User: How does this minibinder sit on its target, 8-oxo-dGTP diphosphatase from Ilyobacter?

Target: MIEVTAGIIFKNDKILIAKRPYDKKFGGKWELPGGKLEVGESIEECMKRELKEELNISIRGHEYYISSDHEYDTFKVRIHSFLIRDYIGEVLLIEHEDIHWINPEDYQNYDILAADLPFIKKIIRGEYE

Starting binder: MPSFSALSPSSQKVVRLIFRVVKKRLKRLRKAERVGFLERNVALMAEQADVPPSEVSAILSFLSDLFDLLDESGDWDSYDDDDEDFDRLVS

Here is the predicted structure of the unmutated complex.
């Protein structure tokens, strides 16, 4: 089981999605930004580290949302998600190919990684506080 | 390459920020991919910072020339992500 984090970053009612690097597995698909947990790291530390490294932002306001398990052909991932409403820094592309702020209901306009769809669908249903 | 000092202070900050933040990624990119990557980052900064619209092209041109210079010289590692190294590079 590989443990990863995903940031659901809000700007008003929109969320940030990011295009995966072309040279990585599932390159060119869109995702909720995040990454793999490192040894000795909490899921919160992982979320903050990954968002700083990938997008140049420092998280100031967040809360744990839910975890979801996703099965790939040869391995399973557990994705720990966070609702993020406050950050500092300018969003820049460091590792990603692009970013967009989208209305969650428009998710079908993007080829979004299947593992991230449960979080977006739950947001659309208003199941967050 | 265009003079860095001719850019507005806001544009100079954008150039420094992009250089500091994306240099490592640009080193790994193919030359053909670099301009598009820089262009997208300059566009993101123009949305988020007080960049004169008239200077967006100049910022992109300067960054592109700067990284081409680093690529030709092979000195990517000689210029760390601090302001003093940046100032030496553009002087």
């Amino acid at each position: 089981m590989i443990e990863v984090t995903a940031g659901i970053i809000f700007k008003n009612d929109k969320i940030l999605i990011a295009k995966r690097p072309y040279d990585k597995k599932f390159g060119g698909k869109w995702e909720l930004p995040g990454g793999k947990l490192e040894v000795g790291e909490s899921i919160e530390e992982c979320m903050k580290r990954e968002l700083k490294e990938e997008l140049n932002i420092s998280i100031r306001g967040h809360e744990y949302y839910i975890s979801s398990d996703h099965e790939y052909d040869t391995f399973k991932v557990r994705i720990h998600s966070f609702l993020i409403r406050d950050y500092i820094g300018e969003v820049l592309l460091i590792e990603h190919e692009d970013i967009h702020w989208i209305n969650p209901e428009d998710y079908q306009n993007y080829d979004i990684l299947a593992a991230d769809l449960p979080f977006i669908k739950k947001i659309i249903r208003g199941e967050y506080e | 390459m265009p003079s860095f000092s001719a850019l507005s202070p806001s544009s100079q900050k954008v150039v420094r920020l992009i250089f500091r933040v994306v240099k490592k990624r640009l080193k790994r990119l193919r030359k053909a991919e670099r301009v598009g990557f820089l262009e997208r980052n300059v566009a993101l900064m123009a949305e988020q910072a007080d960049v004169p619209p008239s200077e967006v092209s100049a910022i992109l041109s300067f960054l592109s020339d700067l990284f081409d210079l680093l690529d030709e010289s092979g000195d990517w590692d000689s210029y760390d992500d601090d302001d003093e190294d940046f100032d030496r590079l553009v002087s």

Reply: Two binder helices cover the target's stretch from E90 to I99, a loop running into a strand. They pack around its hydrophobic L92, L93 and I94, hydrogen-bond to its backbone, and pair arginines with its acidic E95, E97 and D98. All structures and binding effects here, however plausible, are computed rather than measured. Each trial alters the template, meaning the best binder so far.

User: The first trial makes R to I at position 25, R to K at 28 and M to F at 45. Binder R25 bonds to the target's backbone and E97, R28 pairs with target E95, and M45 touches target E90 and L92. Summarise the predicted consequence.

Reply: Greatly reduced binding is predicted. The pose shifts, with I25 grazing target L92 and I94, K28 making no lasting contact, and F45 keeping only L92. Losing both salt bridges probably contributes.

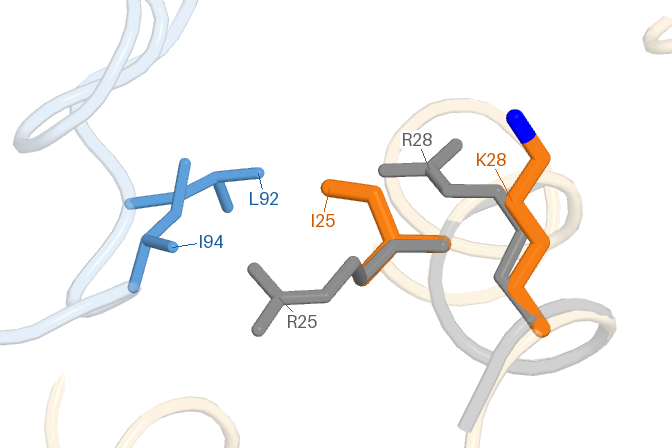
R to I at position 25 and R to K at 28 near target L92 and I94, with old side chains gray, new ones orange and target residues blue. The close-ups each come from a single predicted structure, whose polar contacts are dashed; the text counts only contacts that most of the models share.

User: Take N to F at position 41, L to F at 44 and Q to H at 48. N41 and Q48 bond to the backbone of target L93 and V91 respectively, while L44 touches target L93 and I99. Does predicted binding drop?

Reply: Yes, sharply, and no reliable pose emerges. Phenylalanine cannot supply asparagine's hydrogen bond, and the rings may crowd the loop.

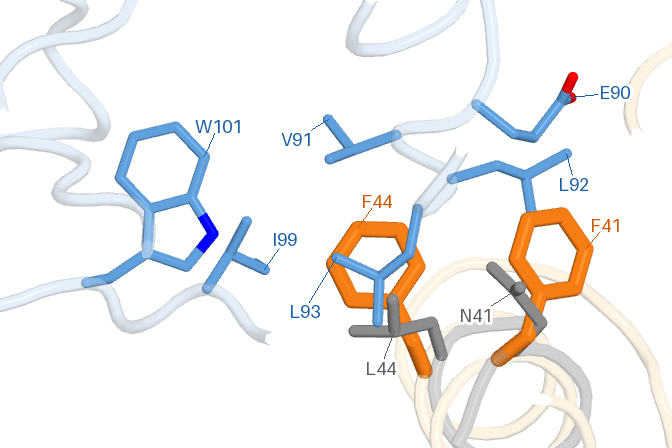
N to F at position 41 and L to F at 44, overlaid on the template's pose near target L92, L93 and I99.

User: How would predicted binding shift with F to D at position 37, N to M at 41 and Q to H at 48? F37 rests against target L93, and the other two hold the target's backbone.

Reply: It would likely weaken greatly, with no dependable placement. Putting a charge beside leucine while removing both amides may be responsible.

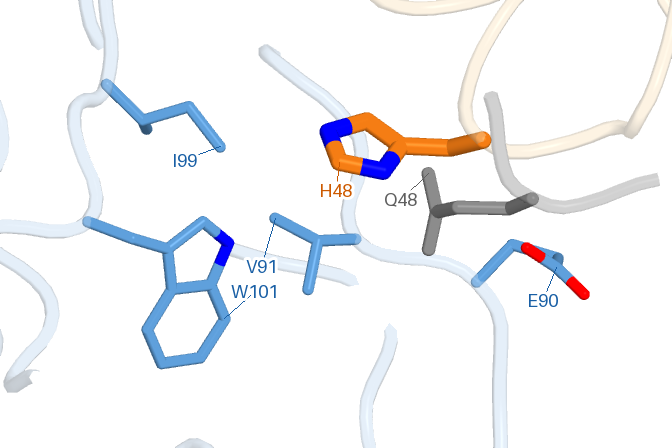
Q to H at position 48 near target E90 and V91.

User: Consider R to Q at position 25, R to E at 40 and Q to F at 48. All three originals bond to the target's backbone, and the arginines pair with its E97 and D98. True or false: modelled binding strengthens.

Reply: False; predicted binding gets far weaker, and the pose is uncertain. Binder E40 would plausibly repel target D98, compounding the loss of the original bonds.

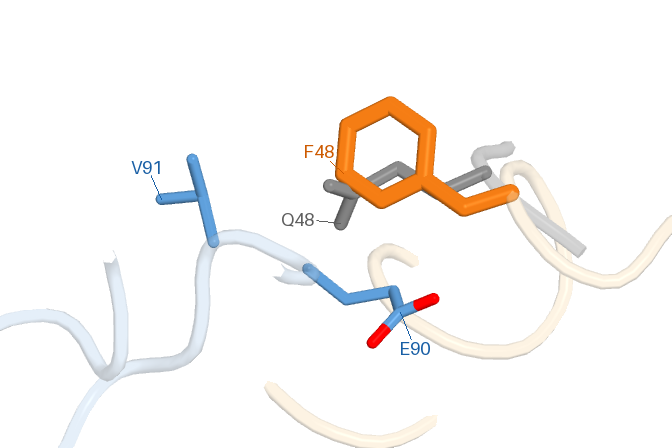
Q to F at position 48, overlaid on the template's pose near target E90 and V91.

User: Is the prediction tighter or looser after R to K at position 28, F to W at 37 and N to L at 41? R28 pairs with target E95, and the others meet target L93.

Reply: Much looser, in the prediction, without a trustworthy pose. Leucine's side chain cannot hydrogen-bond, which may matter, though no replacement is isolated.

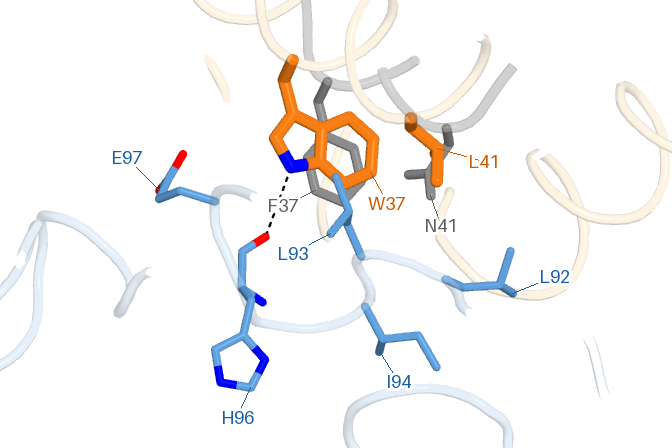
F to W at position 37 and N to L at 41 near target L92, L93 and I94.

User: Binder V21 nestles against target N56, L92 and I94, and F37 against L93. Is weaker binding expected with V to F at position 21 and F to Y at 37?

Reply: Yes, far weaker binding is predicted. F21 keeps the same neighbours and Y37 gains backbone bonds to target L93 and H96, but binder R25 loses its own. Extra bulk may displace that arginine.

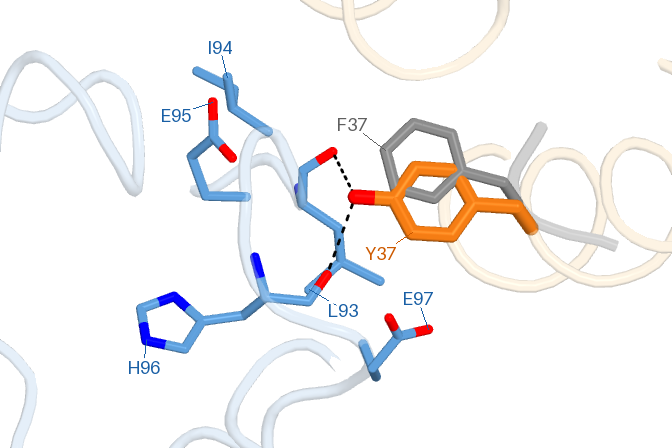
F to Y at position 37 near target L93 and H96.

User: Summarise the predicted effect of K to R at position 24 and N to Q at 41. K24 has no stable partner, while N41 touches target L92 and L93.

Reply: Much reduced binding is expected. R24 stays unengaged. Q41 keeps the backbone bond to target L93 but stops packing against it, and binder R25 loses its bond to target I94. Even one extra methylene may spoil the fit.

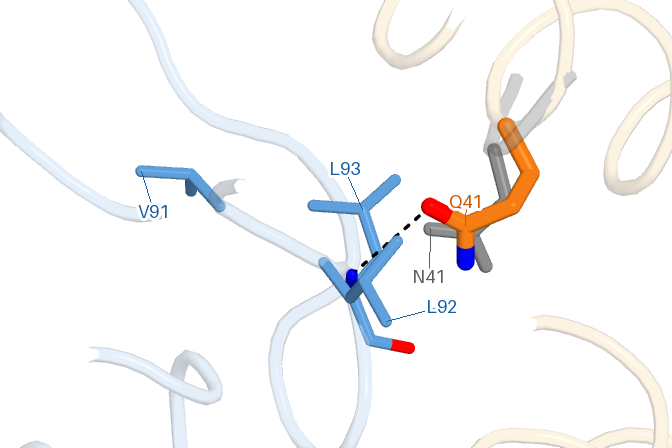
N to Q at position 41 near target V91, L92 and L93.

User: Judge K to R at position 13 with L to M at 26, where neither original steadily touches the target. Does predicted binding drop?

Reply: No, it climbs, and both replacements enter the template. R13 forms a salt bridge with target E90, while M26 makes no lasting contact. Arginine's longer reach is a plausible reason, although the two replacements are not tested separately.

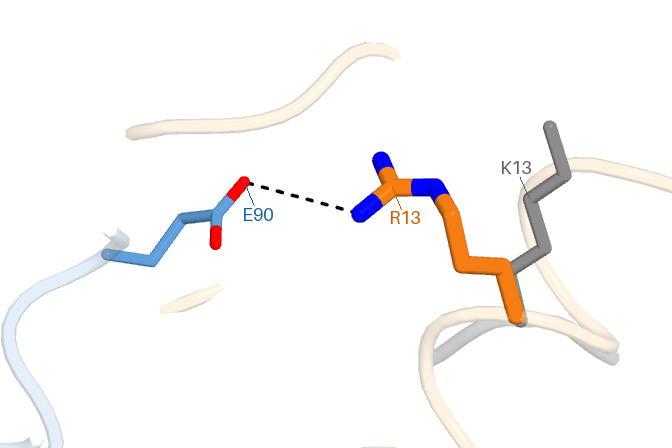
K to R at position 13 near target E90.

User: How would predicted binding shift with L to W at position 17 and R to N at 25? L17 lies against target L92, and R25 holds target I94, E95 and E97.

Reply: It would likely weaken severely, leaving the pose unresolved. Tryptophan may be too large, and asparagine lacks arginine's length and charge.

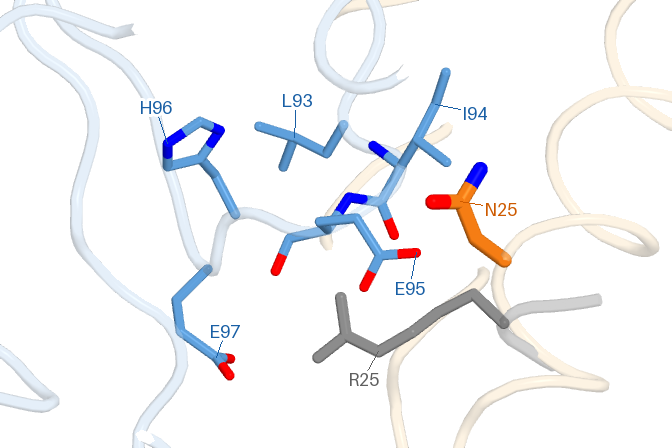
R to N at position 25, overlaid on the template's pose near target I94, E95 and E97.

User: Binder R28 pairs with target E95, and M45 touches target E90 and L92. True or false: R to Y at position 28 with M to S at 45 strengthens predicted binding.

Reply: False; computed binding gets much weaker. S45 hydrogen-bonds to target E90, but Y28 finds no steady partner, and binder R25 releases target E95 and E97. The weakened hold on those acids probably matters.

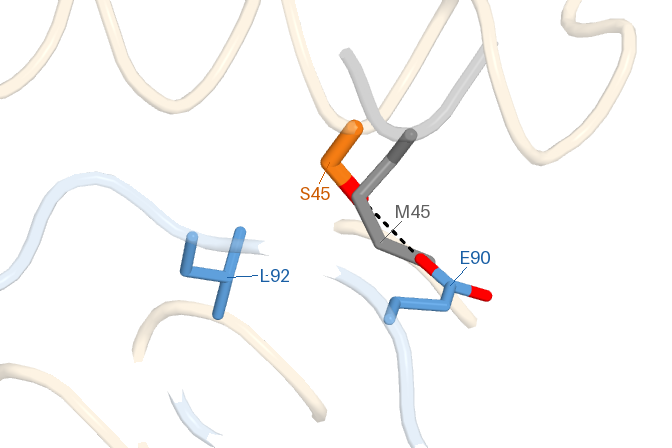
M to S at position 45 near target E90 and L92.

User: Is modelled binding tighter or looser after V to H at position 21, F to V at 37 and L to F at 44? Together the originals cover target L92, L93, I94 and I99.

Reply: Far looser is the prediction, with no convincing pose. A polar ring and reshaped neighbours may fit this hydrophobic surface poorly.

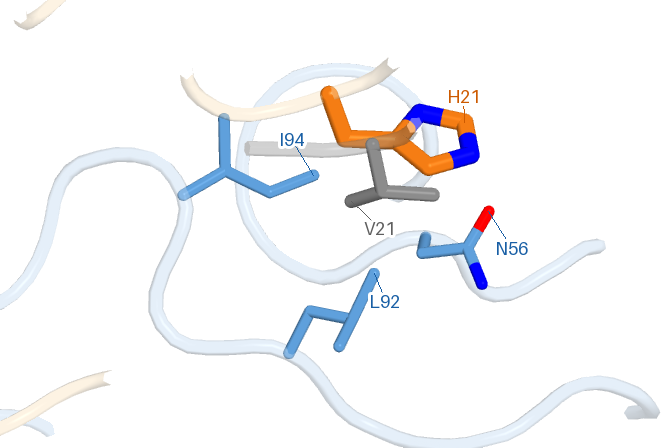
V to H at position 21 near target N56, L92 and I94.

User: Is weaker binding predicted from F to P at position 37 and N to W at 41? Both originals press against target L93, and N41 bonds to its backbone.

Reply: Yes, much weaker binding is expected, and the placement is unclear. Proline may distort the second helix, while tryptophan probably overfills asparagine's space.

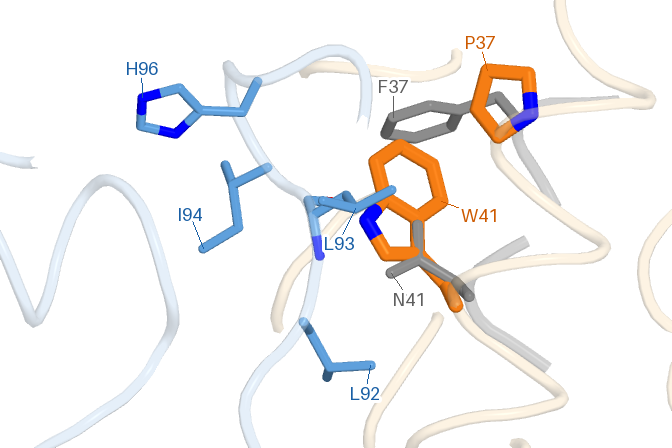
F to P at position 37 and N to W at 41, overlaid on the template's pose near target L92, L93 and I94.

User: Summarise the predicted consequence of S to E at position 10, V to I at 51 and S to N at 91. None of these binder residues has a steady target contact.

Reply: Enhanced binding is predicted, so all three join the template. The new residues make no steady target contact either, so the contacts leave this gain unexplained.

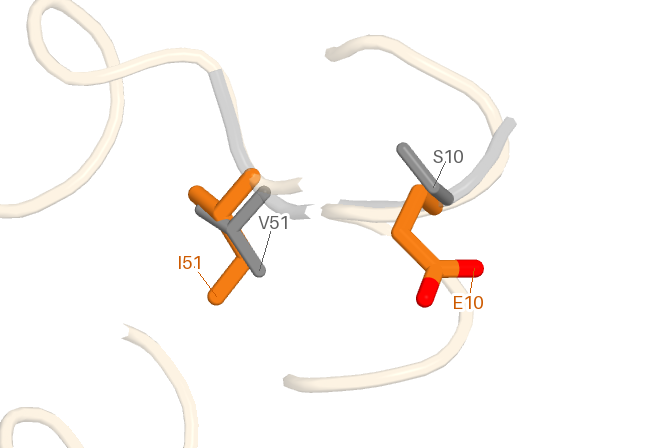
S to E at position 10 and V to I at 51, with no target residue close enough to draw.

User: Judge R to S at position 30, F to L at 37 and M to A at 45. R30 is unengaged, F37 touches target L93 and I94, and M45 touches target E90 and L92. Does predicted binding drop?

Reply: No, it holds roughly steady, and the template stays unchanged. S30 remains unengaged, L37 brushes target L93, and A45 brushes target L92. This suggests that the bulk at binder positions 37 and 45 is dispensable, at least in this combination.

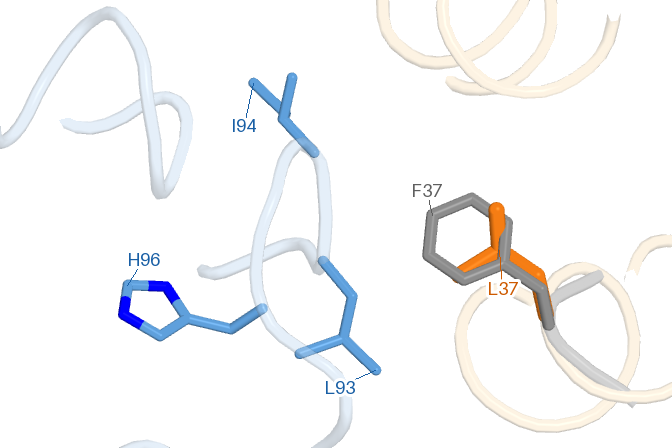
F to L at position 37 near target L93, I94 and H96.

User: How would predicted binding shift with V to W at position 22, R to W at 40 and Q to H at 48? V22 grazes target L93, R40 holds target D98 and I99, and Q48 bonds to target V91.

Reply: It would likely fall steeply, with no credible pose. Two bulky rings may disrupt the fit, and tryptophan cannot replace the salt bridge.

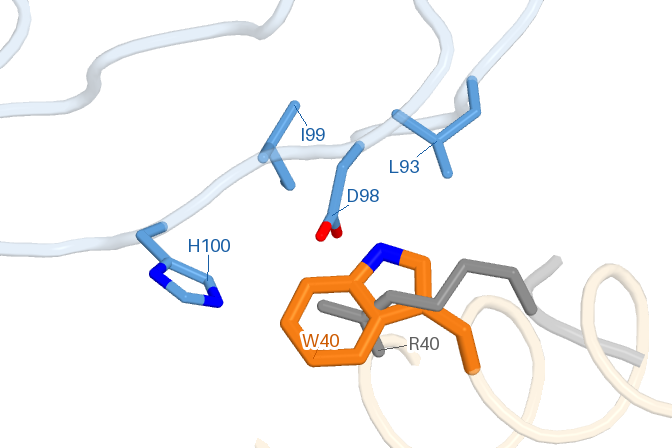
R to W at position 40 near target L93, D98 and I99.

User: Binder R25 and R28 pair with target E97 and E95 respectively. True or false: R to H at position 25 with R to Q at 28 strengthens predicted binding.

Reply: False; modelled binding gets far weaker. H25 retains only a backbone bond to target I94, and Q28 has no stable contact. These acids appear to need long, positive partners.

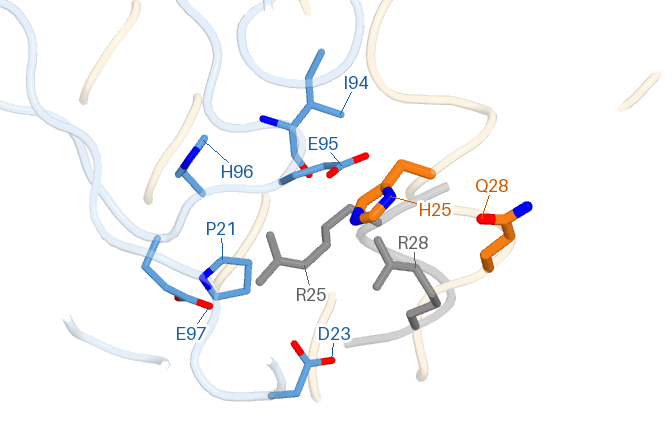
R to H at position 25 and R to Q at 28 near target I94, E95 and E97.

User: Is the prediction tighter or looser after R to N at position 13, L to F at 17 and N to A at 41? R13 pairs with target E90, L17 touches target L92, and N41 bonds to target L93.

Reply: Much looser binding is expected, and no pose is reliable. Giving up both a salt bridge and a backbone bond is a likely cause.

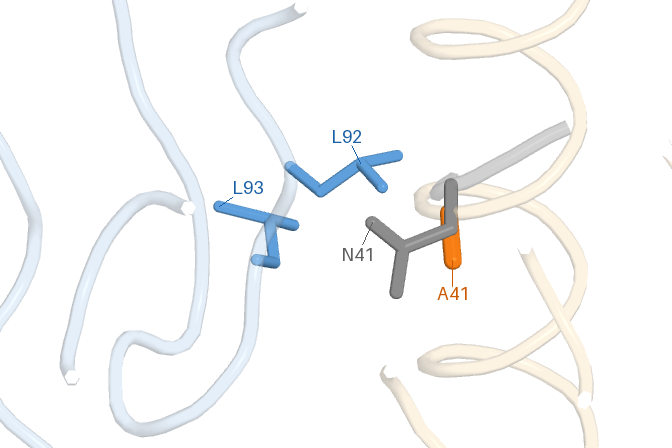
N to A at position 41, overlaid on the template's pose near target L92 and L93.

User: Is weaker binding expected from I to E at position 18 and V to A at 21? I18 skims target L92, and V21 sits against target N56, L92 and I94.

Reply: Yes, weaker binding is predicted. E18 still skims target L92, while A21 scarcely reaches L92 and I94. Thinner packing and a charge beside leucine could both contribute.

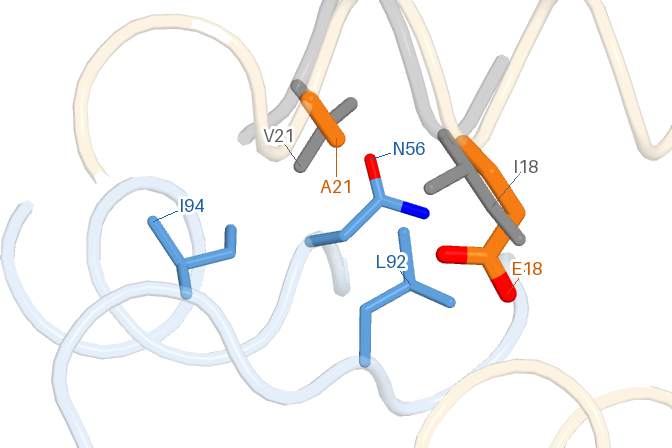
I to E at position 18 and V to A at 21 near target N56, L92 and I94.

User: Which design is best overall?

Reply: It carries K to R at position 13, L to M at 26, S to E at 10, V to I at 51 and S to N at 91, and is predicted to bind far better than the start.

Final binder: MPSFSALSPESQRVVRLIFRVVKKRMKRLRKAERVGFLERNVALMAEQADIPPSEVSAILSFLSDLFDLLDESGDWDSYDDDDEDFDRLVN

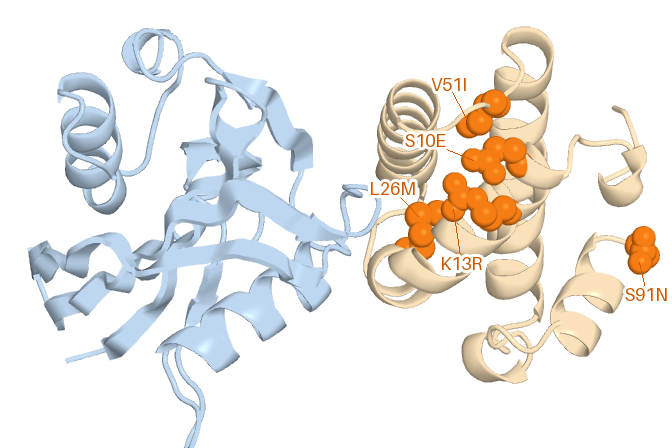
The final complex, with the target pale blue, the binder pale orange and side chains that differ from the start as orange spheres.

User: What does this target want from a binder?

Reply: The predictions favor a hydrophobic centre edged with arginines. Binder R13, R25, R28 and R40 meet target E90, E97, E95 and D98 respectively. Moderately sized aliphatic side chains at binder L17, V21 and L44 cover target L92, L93, I94 and I99. Binder N41 and Q48 offer amides to the target's backbone, which R25 and R40 also hold. Binder F37 and M45 add packing, but appear to tolerate leucine and alanine there.

The predictions disfavor removing those arginines, replacing N41 even with glutamine, crowding the centre with larger rings, or putting acids beside the target's leucines or D98. Every trial combines replacements, so each preference at a single position remains an inference.